A binder for this site on a Pseudomonadota lysozyme had to cover a chemically mixed surface, where acidic and basic side chains lay among nonpolar ones and glycine-rich loops exposed their backbone. Burying such a surface strips water from polar groups, which then need new partners.

Target sequence: MALRAVNQATIDLIKQYEGLGDGKPQTSAIDPYLDPVGIWTIGWGHAIVYQGRMLRGTADQATVNQLYPGGITEAQAEALLSGDLMNTGRDVSAAVTVPLNDNEFGALTSFTFNLGIGNLKSSTLLKKLNAGDRAGAADEFGKWVNAGGKPLPGLVKRRAAERALFLTPV

Starting minibinder, 85 residues: EEESEREEYLRARRIVRAVIRNADPEEARRFKEIVKDLINSGLSEEEIEKSPDFSEFIEFLKKFYGKNFKFSPSSFIKFFLYLSQ

This is the structural model for those sequences.
Amino acid sequence: MALRAVNQATIDLIKQYEGLGDGKPQTSAIDPYLDPVGIWTIGWGHAIVYQGRMLRGTADQATVNQLYPGGITEAQAEALLSGDLMNTGRDVSAAVTVPLNDNEFGALTSFTFNLGIGNLKSSTLLKKLNAGDRAGAADEFGKWVNAGGKPLPGLVKRRAAERALFLTPV
Amino acid sequence: EEESEREEYLRARRIVRAVIRNADPEEARRFKEIVKDLINSGLSEEEIEKSPDFSEFIEFLKKFYGKNFKFSPSSFIKFFLYLSQ
């Protein structure tokens, strides 16, 4: 199965909503940090995997320091994010049966990265899209804003940005 | 292959991260506690499946995603087992 990279517009959108980590203040380099559940993370949510294992806790501190001495640049963090998105993009490509331009692919990949492939597969969004109804699919993004039956402003904004990207001509 | 399994674990991790980032602060705090306890539990696959913490984790996911949630609980059990190794 061929991998498809998302475009820069997609990277920029995801950077806006994923945020960098909460570790110590960073002024020039992006450094590894422990996420809220103890998994070593760098950049925009990239889980640090070494020799098939997610690194976690103080036990893996030395290994993380060896892998990322002095941290990484923003460009390197973008490359890690782009790589993580290729795996999500593979899931999108397997689920979608109509051609996608780079903005449509990016918007769906961002949606799926945030919500998971199971939610895309079960969605009316995907059903409409695979039937060729792109305008109808675009309108479905705004439905995926709730937690506990209540819209979250951050999800509302993210879904609107994803819909706008989806509709932007390439 | 082993890369495909790693991808499943990364997917599970992204779901956990999404809940923590988007849930309201008190719920996120409780969810983080449950996840940490499961990761550090040292429990077997069967013990995780039967644990009150795992039951609460699954109910939290159902509440967070509502009626549209599609997941396999066994994939999360395997995720916690993977991280506890």

Nothing was assayed: all structures and effects on binding were predicted by a model. Each step changed the reference, the best design up to that point. Residues belong to the binder unless assigned to the target.

## Step 1

Arg11Lys altered a helix 1 salt bridge to target Asp91. It came with the loop changes Asn68Asp and Phe69Leu, whose original residues touched target Trp144 and grazed target Asn119, respectively. Owing to these changes, the modelled complex weakened greatly. Lys11 kept the bridge, whereas Asp68 found no steady partner, suggesting that the cost lay in the loop.

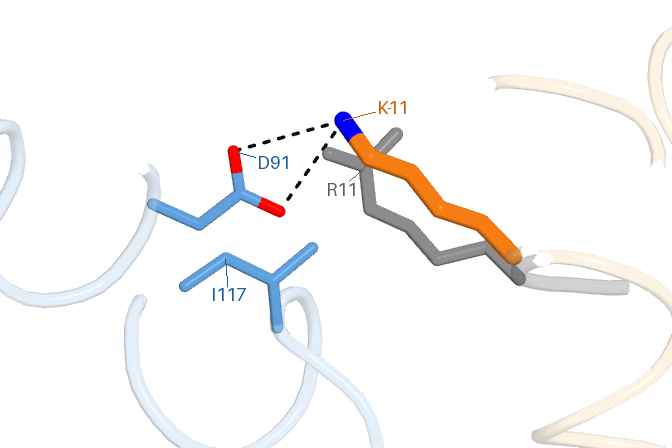
Arg11Lys near target Asp91 and Ile117, with the old side chain gray, the new one orange and target residues blue. These views use one predicted model apiece and draw its polar contacts as dashes; the text goes by what most predictions agree on, which may be fewer bonds.

## Step 2

Glu7Ile and Leu10Ile (helix 1) joined Lys32Arg and Asn40Ala (helix 2). Glu7 and Asn40 had hydrogen-bonded to target Asn87 and Arg56, while Leu10 and Lys32 rested against target Met54 and Pro36. The predicted outcome was a large loss of affinity. Both hydrogen bonds disappeared while the packing persisted, though no single change could be blamed.

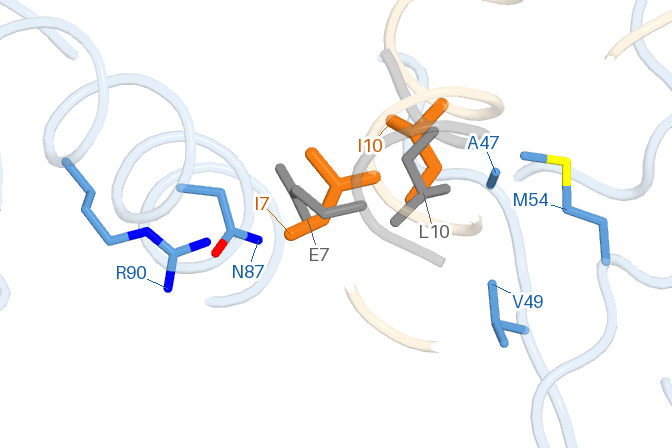
Glu7Ile and Leu10Ile near target Met54, Asn87 and Arg90.

## Step 3

Arg17Tyr replaced a salt bridge and hydrogen bond to target Glu18. Alongside came Lys36Asn, Phe79Ser and Ser84Gln, at positions contacting target Val37 and brushing target Met54 and Arg56, respectively. The model suggested far lower affinity. No reliable binding arrangement emerged, so a role for the lost arginine charge remained conjecture.

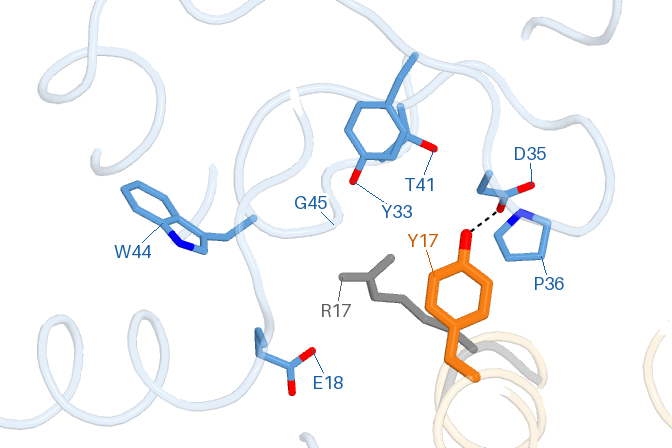
Arg17Tyr near target Glu18, Asp35 and Gly45.

## Step 4

Val35Asp and Lys36Tyr replaced two helix 2 neighbours of target Val37, and Phe64Leu shrank a helix 4 residue touching target Ala147. Grafting these onto the reference greatly loosened its predicted grip. The binder could not be placed with confidence; a carboxylate facing nonpolar valine was one plausible liability.

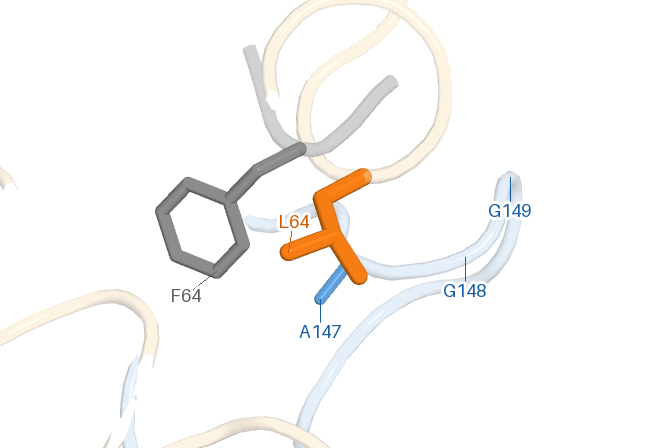
Phe64Leu near target Ala147, Gly148 and Gly149.

## Step 5

Tyr65Met (helix 4) replaced a ring that skimmed target Asn114, Leu115 and Asn119, and Lys70Gly removed a loop side chain touching target Ser122. In silico, the pair raised affinity and became the reference. Met65 settled against target Leu115, its backbone hydrogen-bonding to target Asn119. Flexible methionine may have fitted better than the ring, although glycine could also have relaxed the loop.

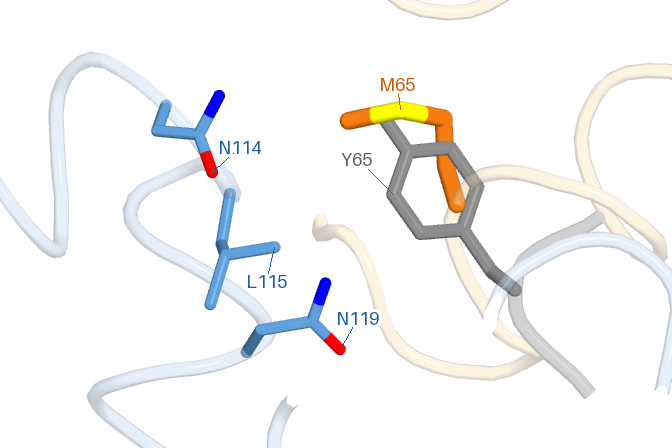
Tyr65Met near target Asn114, Leu115 and Asn119.

## Step 6

Arg11Tyr was combined with Phe69Leu. Arg11 had paired with target Asp91, and the Phe69 backbone now bonded to that of target Gly118. When both were introduced, predicted binding was greatly weakened. Tyr11 lay against target Gly116 and Ile117, but the salt bridge and backbone bond were gone, and nonpolar contact apparently could not compensate.

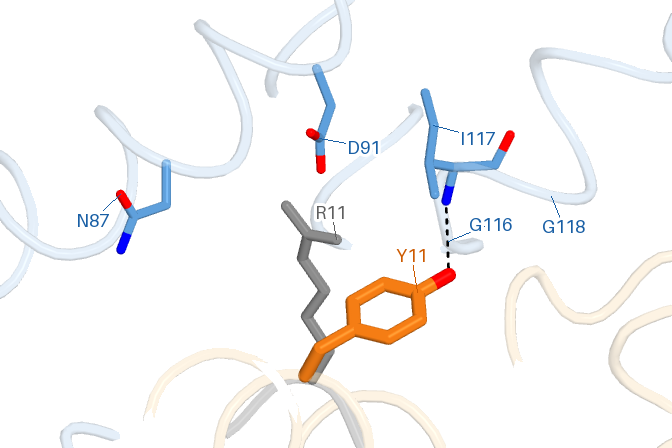
Arg11Tyr near target Asp91, Gly116 and Ile117.

## Step 7

Arg6Leu, Glu7Ile and Arg11Lys all fell in helix 1. Arg6 had grazed target Val49, Glu7 had touched target Asn87 and paired with target Arg90, and Arg11 had bridged to target Asp91. Owing to the trio, the modelled complex strengthened, giving a new reference. Leu6 met target Val49, Ile7 retained contact with target Asn87, and Lys11 preserved its bridge. The new nonpolar contact probably helped. Ile7 and Lys11 had each appeared in unfavorable combinations, showing how companions can mask an acceptable change.

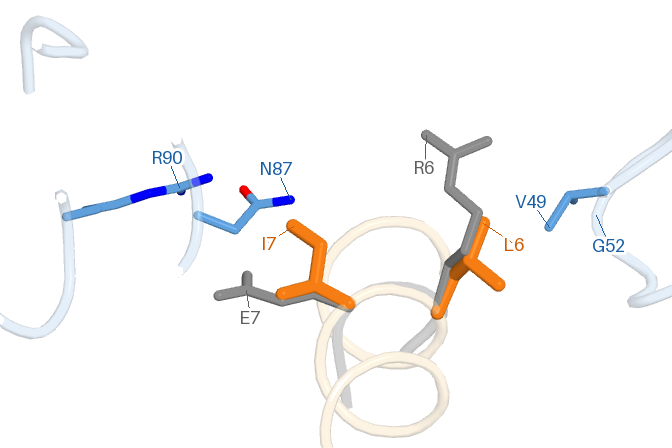
Glu7Ile and Arg6Leu near target Val49, Asn87 and Arg90.

## Step 8

Leu6Phe enlarged the residue against target Val49, and Phe79His (helix 5) altered one just reaching target Met54. A large loss of affinity was predicted. Phe6 spread across target Val49, Gly52, Arg53 and Met54, while Arg13 and Leu83 lost contact with that methionine. The ring may have crowded its neighbours, though His79 could have contributed.

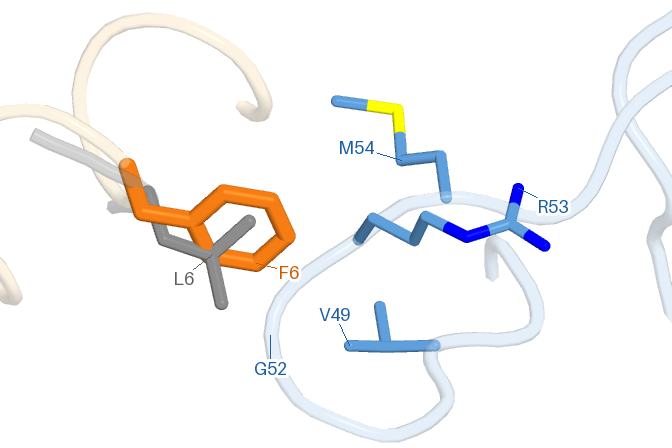
Leu6Phe near target Val49, Gly52, Arg53 and Met54.

## Step 9

Leu6Glu and Ile7Val altered contacts with target Val49 and Asn87. Lys63Glu and Phe64Leu altered residues lying along target Ala147 and Gly148. The model suggested that affinity was lower than before. Glu63 kept a backbone hydrogen bond to target Gly148, but Glu6 and Leu64 scarcely reached their partners, consistent with a loss of nonpolar packing at both patches.

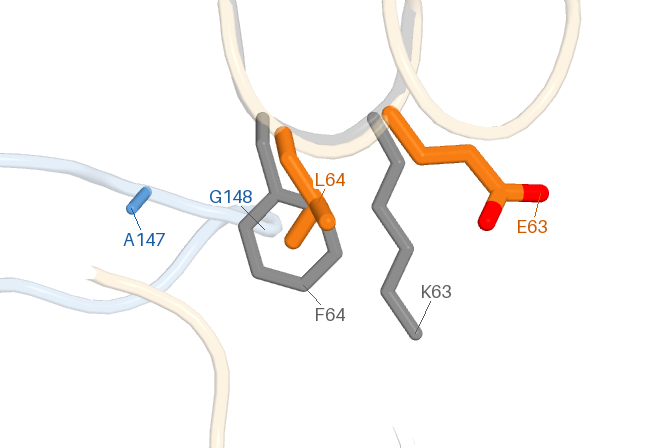
Lys63Glu and Phe64Leu near target Ala147 and Gly148.

## Step 10

Leu6Tyr, Ile7Glu and Lys11Glu changed the partners of target Val49, Asn87 and Asp91, respectively. Grafting them onto the reference sharply loosened its computed grip. Tyr6 maintained contact and Glu7 regained its hydrogen bond, but Glu11 put negative charge beside target Asp91. Repulsion in place of a salt bridge was a likely contributor.

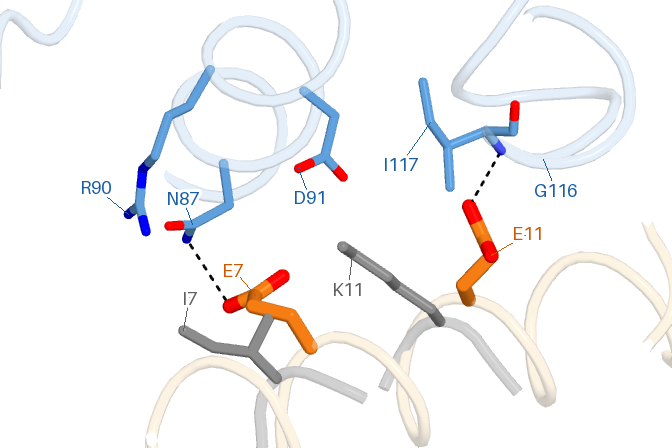
Lys11Glu and Ile7Glu near target Asn87, Arg90 and Asp91.

## Step 11

Arg13Tyr (helix 1) replaced a residue that paired with target Asp35, hydrogen-bonded to target Thr41 and Gly45, and touched target Ala47 and Met54. Phe69Asn replaced a ring against target Asn119. In silico, affinity was about unchanged, and the reference stood. Tyr13 hydrogen-bonded to target Asp35 and Thr41 and added contact with target Ile39, while Asn69 made a backbone bond to target Asn119. These gains may have offset the lost salt bridge.

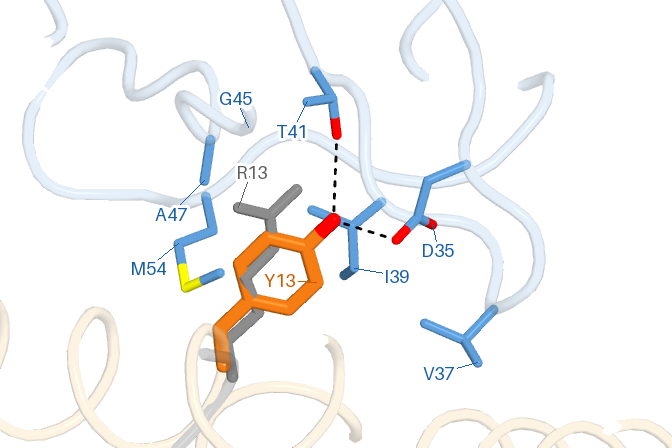
Arg13Tyr near target Asp35, Ile39, Thr41 and Met54.

## Step 12

Glu1Val changed a terminus with no steady partner. Arg21Leu replaced a residue bonded to target Tyr17 and Glu18, and Met65Lys one resting against target Leu115. When these were introduced, predicted binding was weakened. Leu21 lost both polar links, and Lys65 traded its packing for a hydrogen bond to the target Asn114 backbone. Either could explain the decline.

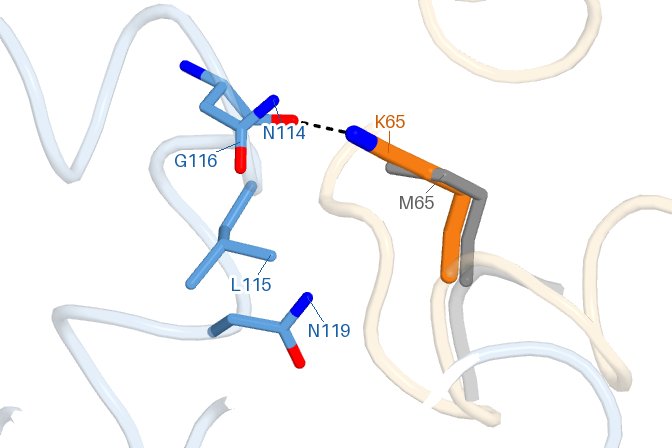
Met65Lys near target Asn114, Leu115 and Asn119.

## Step 13

Arg13Tyr again altered the network around target Asp35, now with Tyr9Gln and Asn68Ala, at positions marginally touching target Met54 and the region around target Asn119. Owing to this set, the modelled complex weakened greatly. Tyr13 bonded to target Asp35 but missed target Thr41, and Lys63 lost its backbone bond to target Gly148. Since Tyr13 had been tolerated in step 11, its companions were implicated, perhaps acting indirectly.

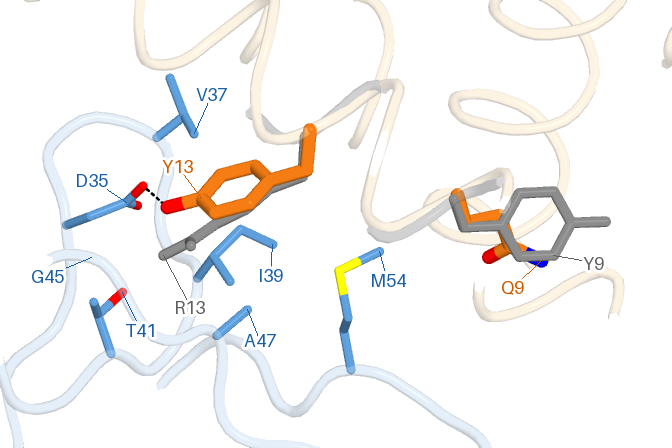
Arg13Tyr and Tyr9Gln near target Asp35, Thr41 and Met54.

## Step 14

Ile39Val (helix 2) shortened a side chain touching target Val37 and Arg56. Tyr82His (helix 5) replaced a ring lying against target Arg53 and Met54 and bonded to the target backbone at Gly52 and Met54. Essentially no change in affinity was predicted, and the reference stood. Val39 lost most of its contact, but His82 kept the packing and the bond to target Met54, which apparently sufficed.

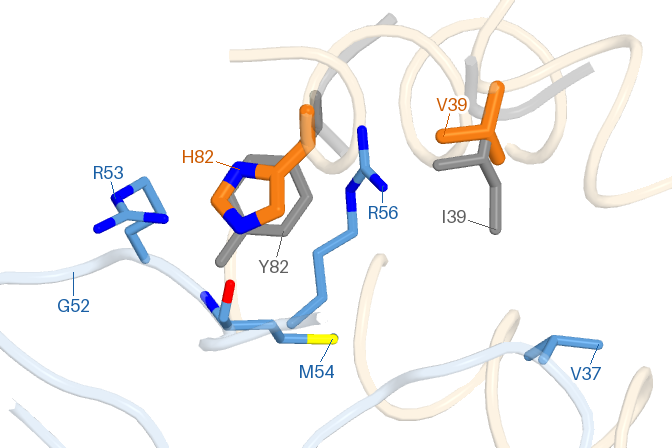
Tyr82His and Ile39Val near target Val37, Gly52, Met54 and Arg56.

## Step 15

Leu6Tyr and Val35Thr changed residues against target Val49 and Val37. Arg17Val replaced an arginine that, in this reference, only skirted target Glu18 and Asp35. The model suggested much lower affinity. All three new residues touched the target, Val17 at its Pro36, yet Lys63 and Phe69 lost contacts elsewhere. The local contacts did not explain the result.

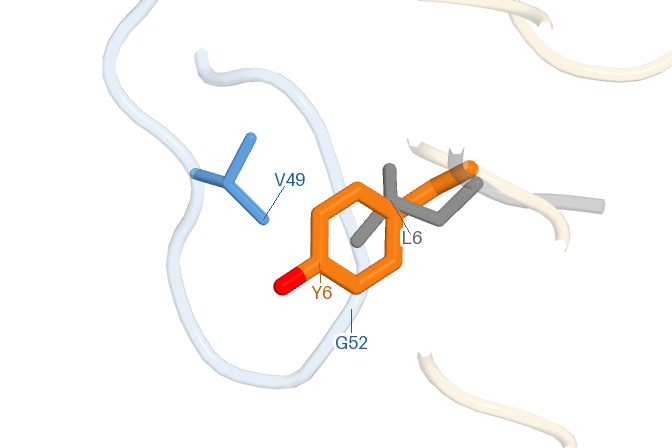
Leu6Tyr near target Val49 and Gly52.

## Step 16

Ser4Glu, Ala18Asn and Asn22Thr (helix 1) joined Lys32Ile (helix 2). Ser4 had no steady partner, Ala18 grazed target Asn114, Asn22 touched target Ala147 and Leu152, and Lys32 lay against target Pro36 and Val37. Grafting these onto the reference improved its predicted grip, and all were retained. Glu4 paired with target Arg90, Asn18 hydrogen-bonded to the backbone of target Phe113 and Asn114, and Ile32 preserved the packing. The added polar links plausibly outweighed the fading contacts of Thr22.

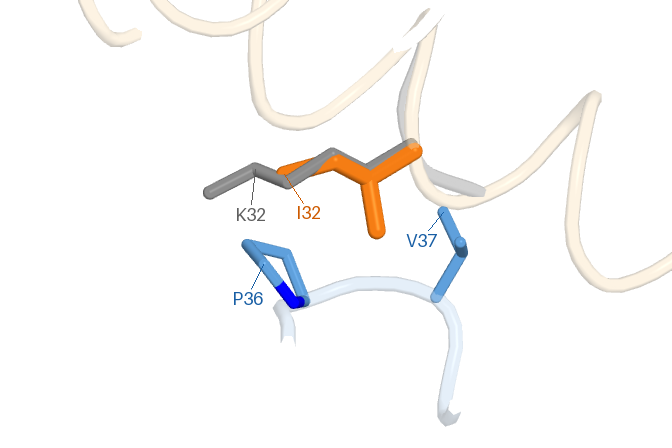
Lys32Ile near target Pro36 and Val37.

## Final design and site preferences

The best design combined steps 5, 7 and 16. It had a confidently modelled interface and was predicted to bind far better than the start.

Final sequence: EEEEELIEYLKARRIVRNVIRTADPEEARRFIEIVKDLINSGLSEEEIEKSPDFSEFIEFLKKFMGKNFGFSPSSFIKFFLYLSQ

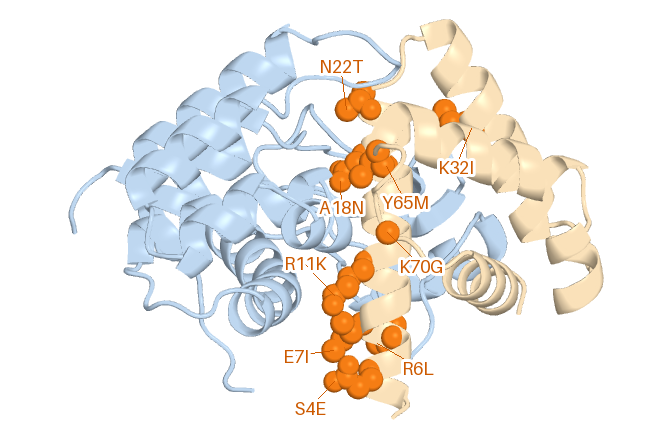
The final complex, with the target pale blue, the binder pale orange and side chains differing from the start as orange spheres.

The predictions favored complementary charge along helix 1: an acid at position 4 for target Arg90, a base at 11 for target Asp91, and arginines at 13, 14 and 17 for target Asp35, Asp84 and Glu18. Asn18 and Arg21 supplied hydrogen bonds to exposed target backbone. Tyrosine at 13 and histidine at 82, both still able to hydrogen-bond, were each tolerated in one combination.

Nonpolar contacts carried much of the remainder: Leu6 against target Val49, Leu10, Tyr82 and Leu83 around target Met54, Ile32, Val35 and Ile39 at target Val37, Phe64 at target Ala147, and Met65 at target Leu115.

Because changes always came in groups, the cautions were inferences. The predictions disfavored designs with aromatic or acidic residues at 6, loss of positive charge at 11, 17 or 21, polar residues at 35, lysine at 65, or leucine at 64 or 69.